Engineer: The target is phosphoribosylformylglycinamidine synthase subunit PurS from Chitinophagaceae: MTYTVQVKVMPLKELLDPQGKAVMGGLQNLGLGNIQDVRVGKNITLQVEANTPDQAKAIAEEASKKLLANPVMEYFEVVIS

The starting antibody Fv, numbered sequentially along each chain, is: VH: QVQLVQSGAEVKKPGSSVKVSCKASGGSLSDYFISWVRQAPGQGLEWMGWISPEDGKANYAQKFQGRVIITADESSNTAYMELNSLKSEDTAVYYCAKIDLGNNSIFGHDATLGFDIWGQGTMVTVSS VL: DIVLTQTPLSLPVSLGDQASISCRSSQSLDSGPGNTYLHWYLQKPGQSPKLLIYKVSNRDSGVPDRFSGSGSGTDFTLKISRVEAEDLGVYFCSQVKRLLRTTFGAGTKLELK

Structure prediction before any mutation:
């Protein structure tokens, strides 16, 4: 059975996000000065062949640890849709 | 281009404290993480910790946890490293260095995480 | 903590020689493709260290192509194809892990015979 799995990848909360800072600056220049902080991540959608939702999630977690997230700078969350 | 200029050499007695400054020019300190690295005479490099100047959060090497305090002052564009309870083994050149976290670009660029800009170093001598 | 072991600690050369410096990590530095934060620095006499190679094999801006880095896992190498006088000094490897925690190798002194 094919499951759709979402992997959210974000910069570690302790780290500065230079892309987020640049986006925030751009939004402030466009008159959106109430935006206090911006952090930029990736949402990665997977189609996973598995027998159960829990198995699909485990496969996506393994993919995230091995490739989709950089554990030096990022964290991930896996969500079955 | 960002430059890091450090305070002058210091001579200290054992048990005292030292506070070394690292002033950024050619850019805002809040755009960077600043790391502190020391080098005892004739020895290698030893990472001490880093600070995020924007939010004031620091992370320390375990060896220095409890003795080092790293701070930043955005208004003066200066980072500081304070080392307490000095011993003769703390005699070293102390460097500040900028960590490359990538460009401030809306499209993003990969960080190297290298120390791409270094201060000139501050000699701290601890002797009785 | 991750320990980086550099060999040799001293490397006497003649100008024009090929030089090779090893850095071995106590733990794998693999964190996925393109995510191995093993760097090389050169510290010339009386100067601050300068970034030379980042992420195993990428030369920093202005670094001549006679410098090359390679390796994976726990074993890494810096090579200089033809040593020039300006290359003399101490070479350090470093690694960066989660939360930017950093360690350095003890250094390799590249010096004239």
């Amino acid at each position: 059975m094919t499951y759709t799995v979402q992997v959210k990848v974000m910069p570690l909360k302790e780290l500065l996000d230079p892309q987020g800072k640049a986006v925030m600056g751009g939004l402030q220049n466009l008159g959106l000065g109430n935006i206090q902080d911006v952090r930029v991540g990736k949402n990665i959608t997977l189609q996973v062949e598995a027998n159960t939702p829990d198995q699909a999630k485990a496969i996506a977690e393994e993919a995230s640890k091995k490739l989709l997230a950089n554990p030096v700078m990022e964290y991930f969350e896996v969500v079955i849709s | 281009q960002v430059q890091l200029v450090q305070s002058g050499a210091e001579v200290k007695k054992p048990g005292s404290s030292v506070k070394v400054s690292c002033k950024a020019s050619g850019g805002s300190l809040s755009d960077y993480f600043i790391s502190w690295v020391r080098q005892a005479p004739g020895q290698g490099l030893e990472w001490m910790g880093w600070i995020s100047p924007e939010d004031g959060k620091a992370n320390y090497a375990q060896k220095f946890q409890g003795r080092v305090i790293i701070t930043a002052d955005e208004s003066s564009n200066t980072a500081y490293m304070e080392l307490n309870s000095l011993k003769s083994e703390d005699t070293a050149v102390y460097y500040c260095a900028k960590i490359d976290l990538g460009n401030n670009s809306i499209f993003g660029h990969d960080a190297t995480l290298g120390f791409d800009i270094w201060g000139q170093g501050t000699m701290v001598t601890v002797s009785s | 903590d991750i320990v980086l072991t550099q060999t040799p600690l001293s490397l006497p050369v003649s100008l024009g020689d090929q030089a090779s410096i090893s850095c071995r990590s106590s733990q794998s530095l693999d964190s996925g493709p393109g995510n191995t934060y093993l760097h090389w620095y050169l510290q010339k006499p009386g100067q601050s260290p300068k970034l030379l190679i980042y992420k195993v094999s990428n030369r920093d801006s202005g670094v001549p192509d006679r410098f090359s880095g390679s390796g994976s896992g726990t074993d890494f190498t810096l090579k200089i194809s033809r040593v020039e006088a300006e290359d003399l000094g101490v070479y350090f490897c470093s690694q960066v892990k989660r939360l930017l925690r950093t360690t350095f190798g003890a250094g390799t002194k590249l010096e004239l015979k």

Analyst: All structures and binding effects here are model predictions, so experiments might show something different.

Engineer: What does light Y37D do in CDR-L1?

Analyst: The mutant is predicted to bind more weakly. The tyrosine hydrogen-bonds to target N70 and rests against V72. Aspartate is probably too short and polar to do both, though the mutant cannot be placed reliably.

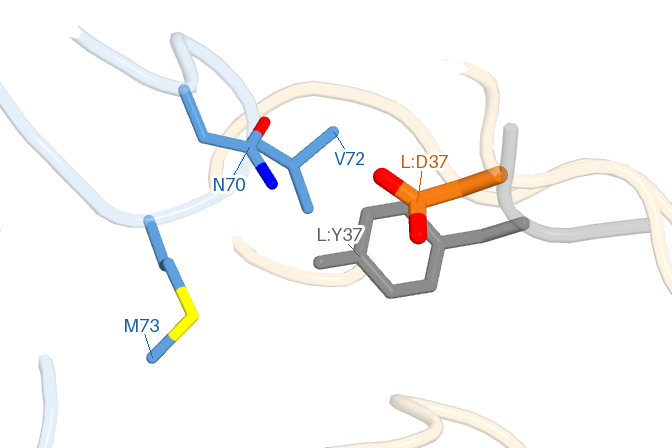
Light Y37D near target N70, V72 and M73, with the old side chain gray, the new one orange and target residues blue. Each close-up shows one of several predicted models, with close polar atoms joined by dashes; the text follows the consensus of the predictions, so the two can differ.

Engineer: How about heavy S30E in CDR-H1 with heavy E54L in CDR-H2?

Analyst: Computed binding is about the same, so the parent stays. Heavy position 30 keeps its backbone hydrogen bond to target K21. Heavy L54 trades a salt bridge with K21 for packing against target L15 and L16, perhaps an even exchange.

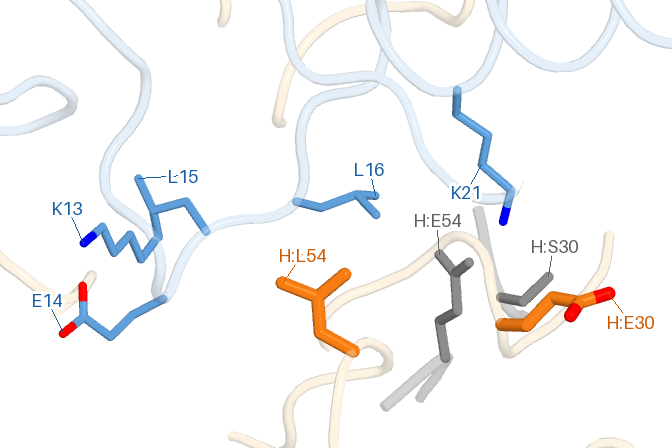
Heavy E54L and S30E with target L15, L16 and K21.

Engineer: And light G32D in CDR-L1?

Analyst: That replacement is expected to reduce affinity. The glycine only grazes target K66, and the mutant's placement is uncertain, so contacts don't explain the loss.

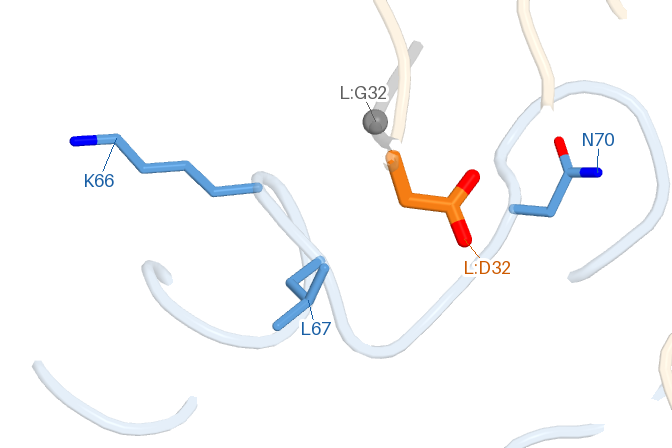
Light G32D beside target K66, L67 and N70.

Engineer: What about heavy F33L in CDR-H1 plus light K97Q in CDR-L3?

Analyst: This mutant comes out ahead in the prediction and becomes the parent. The smaller heavy L33 keeps target L16 but loses L15, while light position 97 still just brushes target V72. Light R98 gains packing with target P71, and light L99 gains target L12 and a backbone-to-backbone hydrogen bond with V72. These may outweigh heavy S30's lost bond to target K21, but neither replacement can be credited alone.

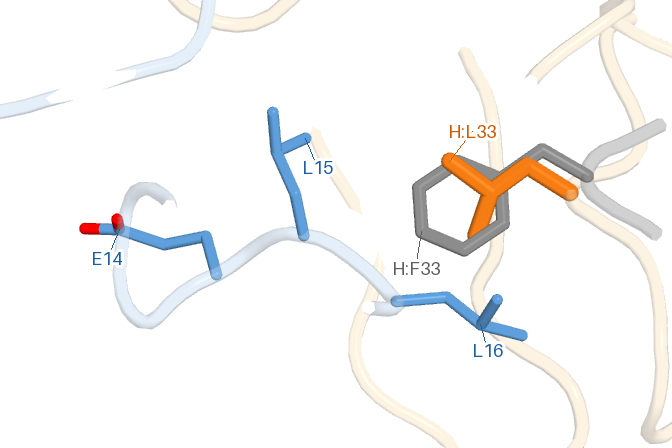
Heavy F33L with target E14, L15 and L16.

Engineer: What happens with light Y37H?

Analyst: Computed binding goes down. Histidine keeps the hydrogen bond to target N70 and the packing with V72, which heavy L113 now also meets. The contacts don't account for the drop, but both replacements here suggest a preference for tyrosine's larger ring.

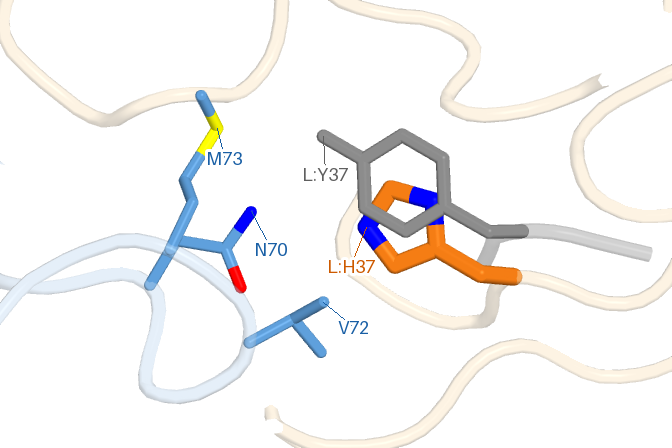
Light Y37H with target N70, V72 and M73.

Engineer: And heavy E54D together with light L99E in CDR-L3?

Analyst: The pair is expected to make a weaker binder. Heavy D54 retains the salt bridge to target K21. Light E99 loses leucine's packing against target L12 and E14 and its backbone bond to V72, while light R98 loses packing with target P71. The new carboxylate sits near target E14, so repulsion plausibly contributes.

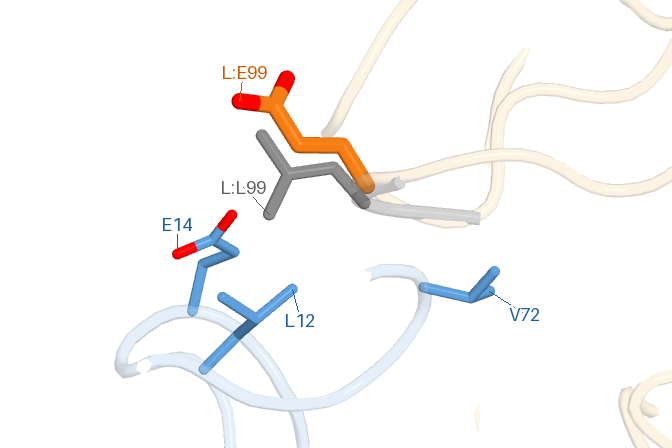
Light L99E near target L12, E14 and V72.

Engineer: How does heavy D31W in CDR-H1 fare?

Analyst: Predicted affinity hardly moves, and the parent is kept. A salt bridge to target K21 gives way to packing against the same lysine, whose long hydrocarbon stem may offer the ring compensation.

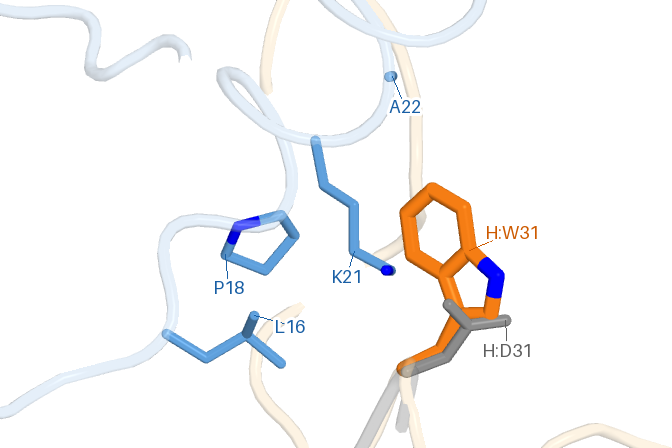
Heavy D31W with target P18, K21 and A22.

Engineer: What of light V96L and R98E, both in CDR-L3?

Analyst: They come out behind in the prediction. Light position 96 scarcely reaches target V72 either way. The arginine lies against target L12 and P71 and hydrogen-bonds to the backbones of P71 and E74, whereas glutamate, unable to donate such bonds, merely skims P71. Light L99 also loses target L12 and its bond to V72. Losing arginine is the likelier cause, though it isn't isolated.

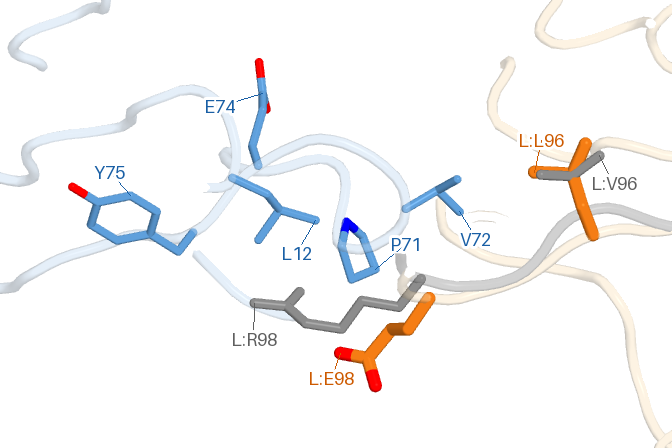
Light R98E and V96L with target L12, P71, V72 and E74.

Engineer: And heavy A111G in CDR-H3?

Analyst: It comes out about level in the prediction, so alanine stays. Removing the methyl group ends steady contact with target M73, suggesting that this particular contact contributes little.

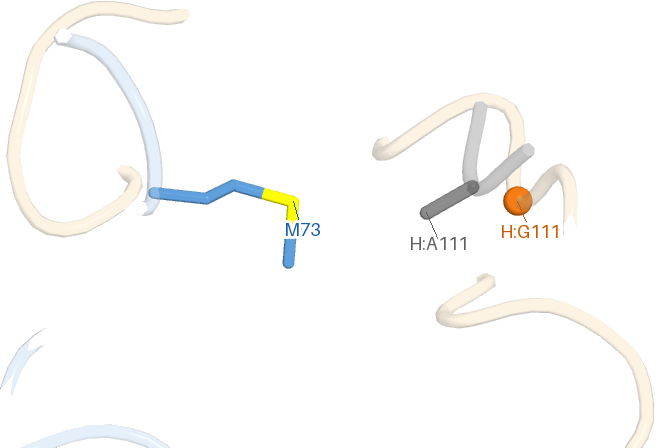
Heavy A111G beside target M73.

Engineer: What do heavy E54Y and, in CDR-H3, heavy L101Y do together?

Analyst: The mutant is predicted to bind more tightly and becomes the parent. Heavy Y54 exchanges the salt bridge for packing against target L16 and K21. Heavy Y101 keeps leucine's contacts with target L16 and P18, adds L15 and M73, and hydrogen-bonds to the L16 backbone. Tyrosine seems suited to a nonpolar patch with exposed backbone, although the two replacements share the credit.

Elsewhere, heavy S30, K57 and N103 gain hydrogen bonds to target K21, K13 and D17, respectively. Heavy I106 loses its bond to target Q19, and light R98 its packing with target P71.

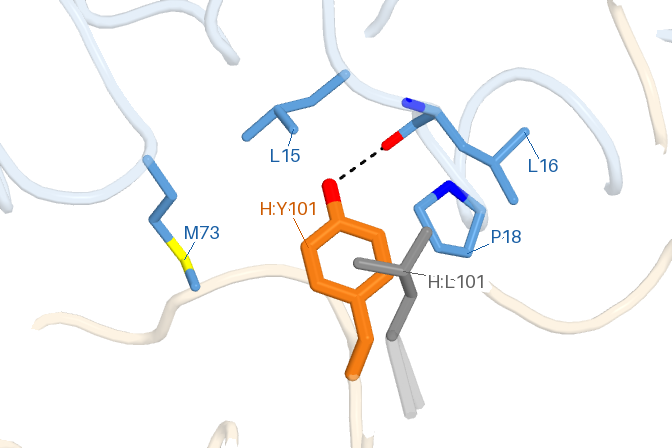
Heavy L101Y with target L15, L16, P18 and M73.

Engineer: How about heavy N103D in CDR-H3 with light R98L?

Analyst: Computed binding goes down sharply. The asparagine hydrogen-bonds to target D17 and the Q19 backbone and lies against P18. Aspartate only grazes P18 and may be repelled by D17. Light L98 loses arginine's bonds to the target P71 and E74 backbones and makes only glancing contacts. The binder also shifts, so the loss is hard to apportion.

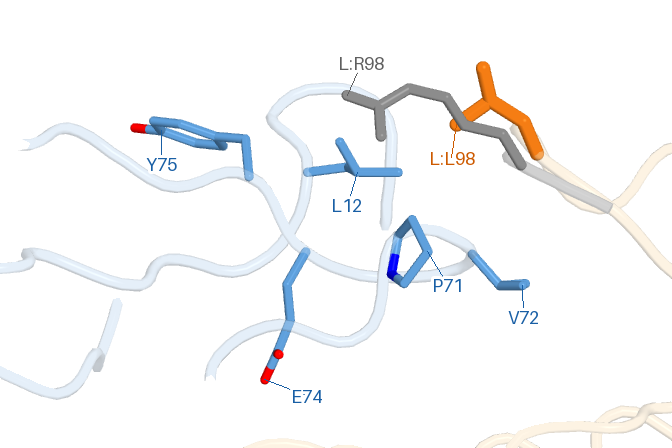
Light R98L near target L12, P71, V72 and E74.

Engineer: And heavy N104D alone, in CDR-H3?

Analyst: It is predicted to bind more weakly. Asparagine nestles against target N70, M73 and E74 and hydrogen-bonds to E74, while aspartate just brushes target Q19 and M73. Light L99 also loses target L15. Swapping a hydrogen-bond donor for a negative charge beside a glutamate is the probable problem.

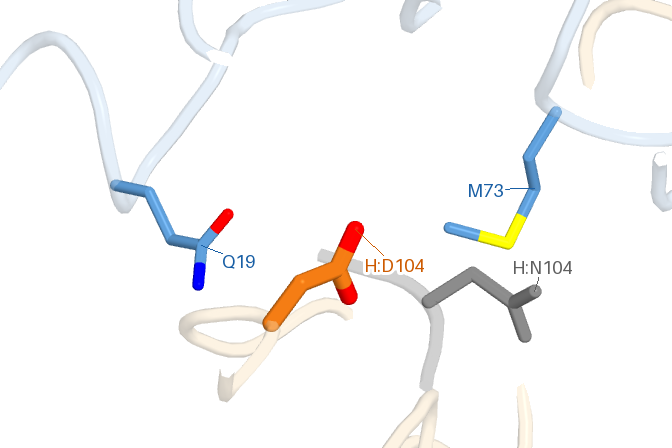
Heavy N104D with target Q19 and M73, the old binder overlaid on the new pose.

Engineer: What comes of heavy S30T with light Q97G?

Analyst: Expected affinity is essentially unchanged, and neither is carried forward. Heavy T30 keeps the backbone bond to target K21, as glutamate does there. Light position 97 remains marginal to target V72, although light R98 loses its bond to the target E74 backbone.

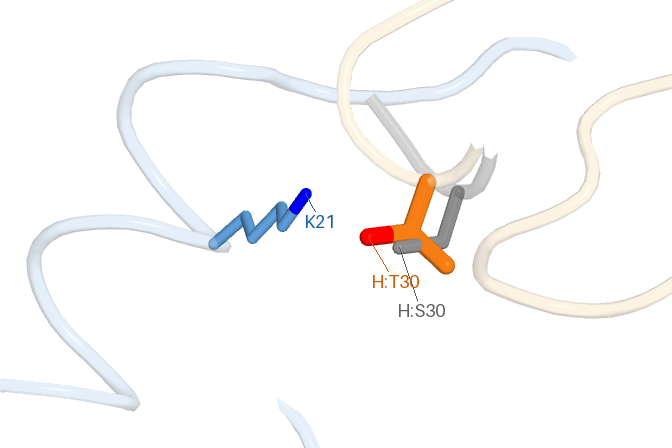
Heavy S30T beside target K21.

Engineer: And heavy A58T in CDR-H2?

Analyst: This replacement is expected to enhance affinity, and it joins the parent. Neither alanine nor threonine contacts the target steadily. Neighbouring heavy K57 trades its hydrogen bond to the target K13 backbone for packing against E14 and L15, so the effect may be indirect.

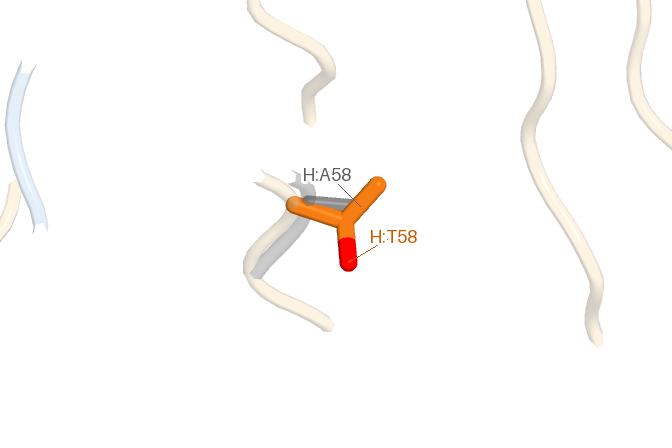
Heavy A58T, with no target residue close enough to draw.

Engineer: What about heavy Y54Q with light L100Y in CDR-L3?

Analyst: That mutant is expected to be a much weaker binder. Heavy Q54 hardly reaches target L16 and K21, where the ring sits in the parent. Light Y100 keeps target L15 and adds V72 and M73, and heavy K57 and I106 regain hydrogen bonds. However, heavy Y101 loses its bond to target L16, heavy K57 leaves target L15, and heavy F107 leaves target K42. The losses apparently dominate, but either replacement could be responsible.

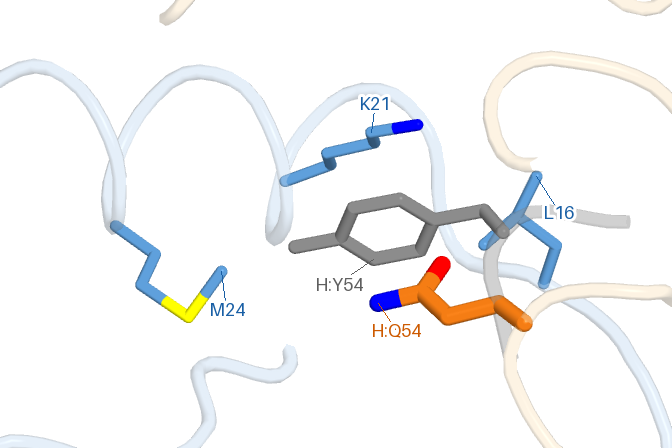
Heavy Y54Q with target L16, K21 and M24.

Engineer: Which design is best overall?

Analyst: The one carrying heavy F33L, E54Y, A58T and L101Y with light K97Q. It is predicted to bind far more tightly than the start, with a confidently modelled interface: VH: QVQLVQSGAEVKKPGSSVKVSCKASGGSLSDYLISWVRQAPGQGLEWMGWISPYDGKTNYAQKFQGRVIITADESSNTAYMELNSLKSEDTAVYYCAKIDYGNNSIFGHDATLGFDIWGQGTMVTVSS VL: DIVLTQTPLSLPVSLGDQASISCRSSQSLDSGPGNTYLHWYLQKPGQSPKLLIYKVSNRDSGVPDRFSGSGSGTDFTLKISRVEAEDLGVYFCSQVQRLLRTTFGAGTKLELK

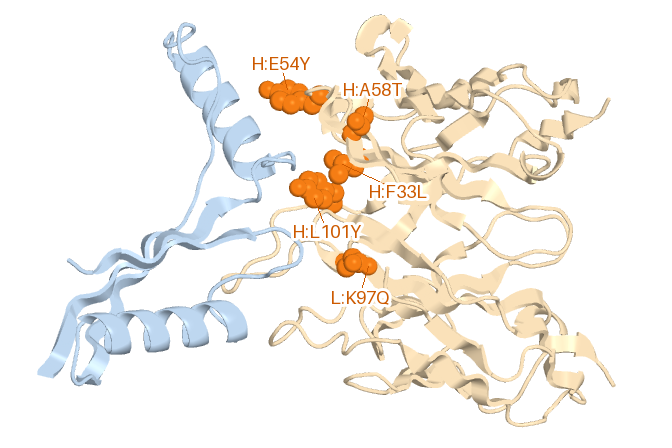
The final complex, with the target pale blue, the binder pale orange and side chains that differ from the start as orange spheres.

Engineer: So what does this target want from a binder?

Analyst: The predictions favor aromatic and nonpolar cover for target L15, L16 and P18, supplied by heavy Y54 and Y101, with support from heavy L33 and W50 and light L99 and L100. They also favor hydrogen-bond donors: heavy N103 for target D17 and Q19, and light Y37, light R98 and heavy N104 along target N70 to E74. Heavy positions 30, 31 and 111 and light position 97 appear more tolerant.

They argue against acidic side chains near target E14, D17 and E74, aspartate at light position 32, and smaller residues at light position 37. With the caveat that these come from paired replacements, they also disfavor removing light R98, or combining glutamine at heavy position 54 with tyrosine at light position 100.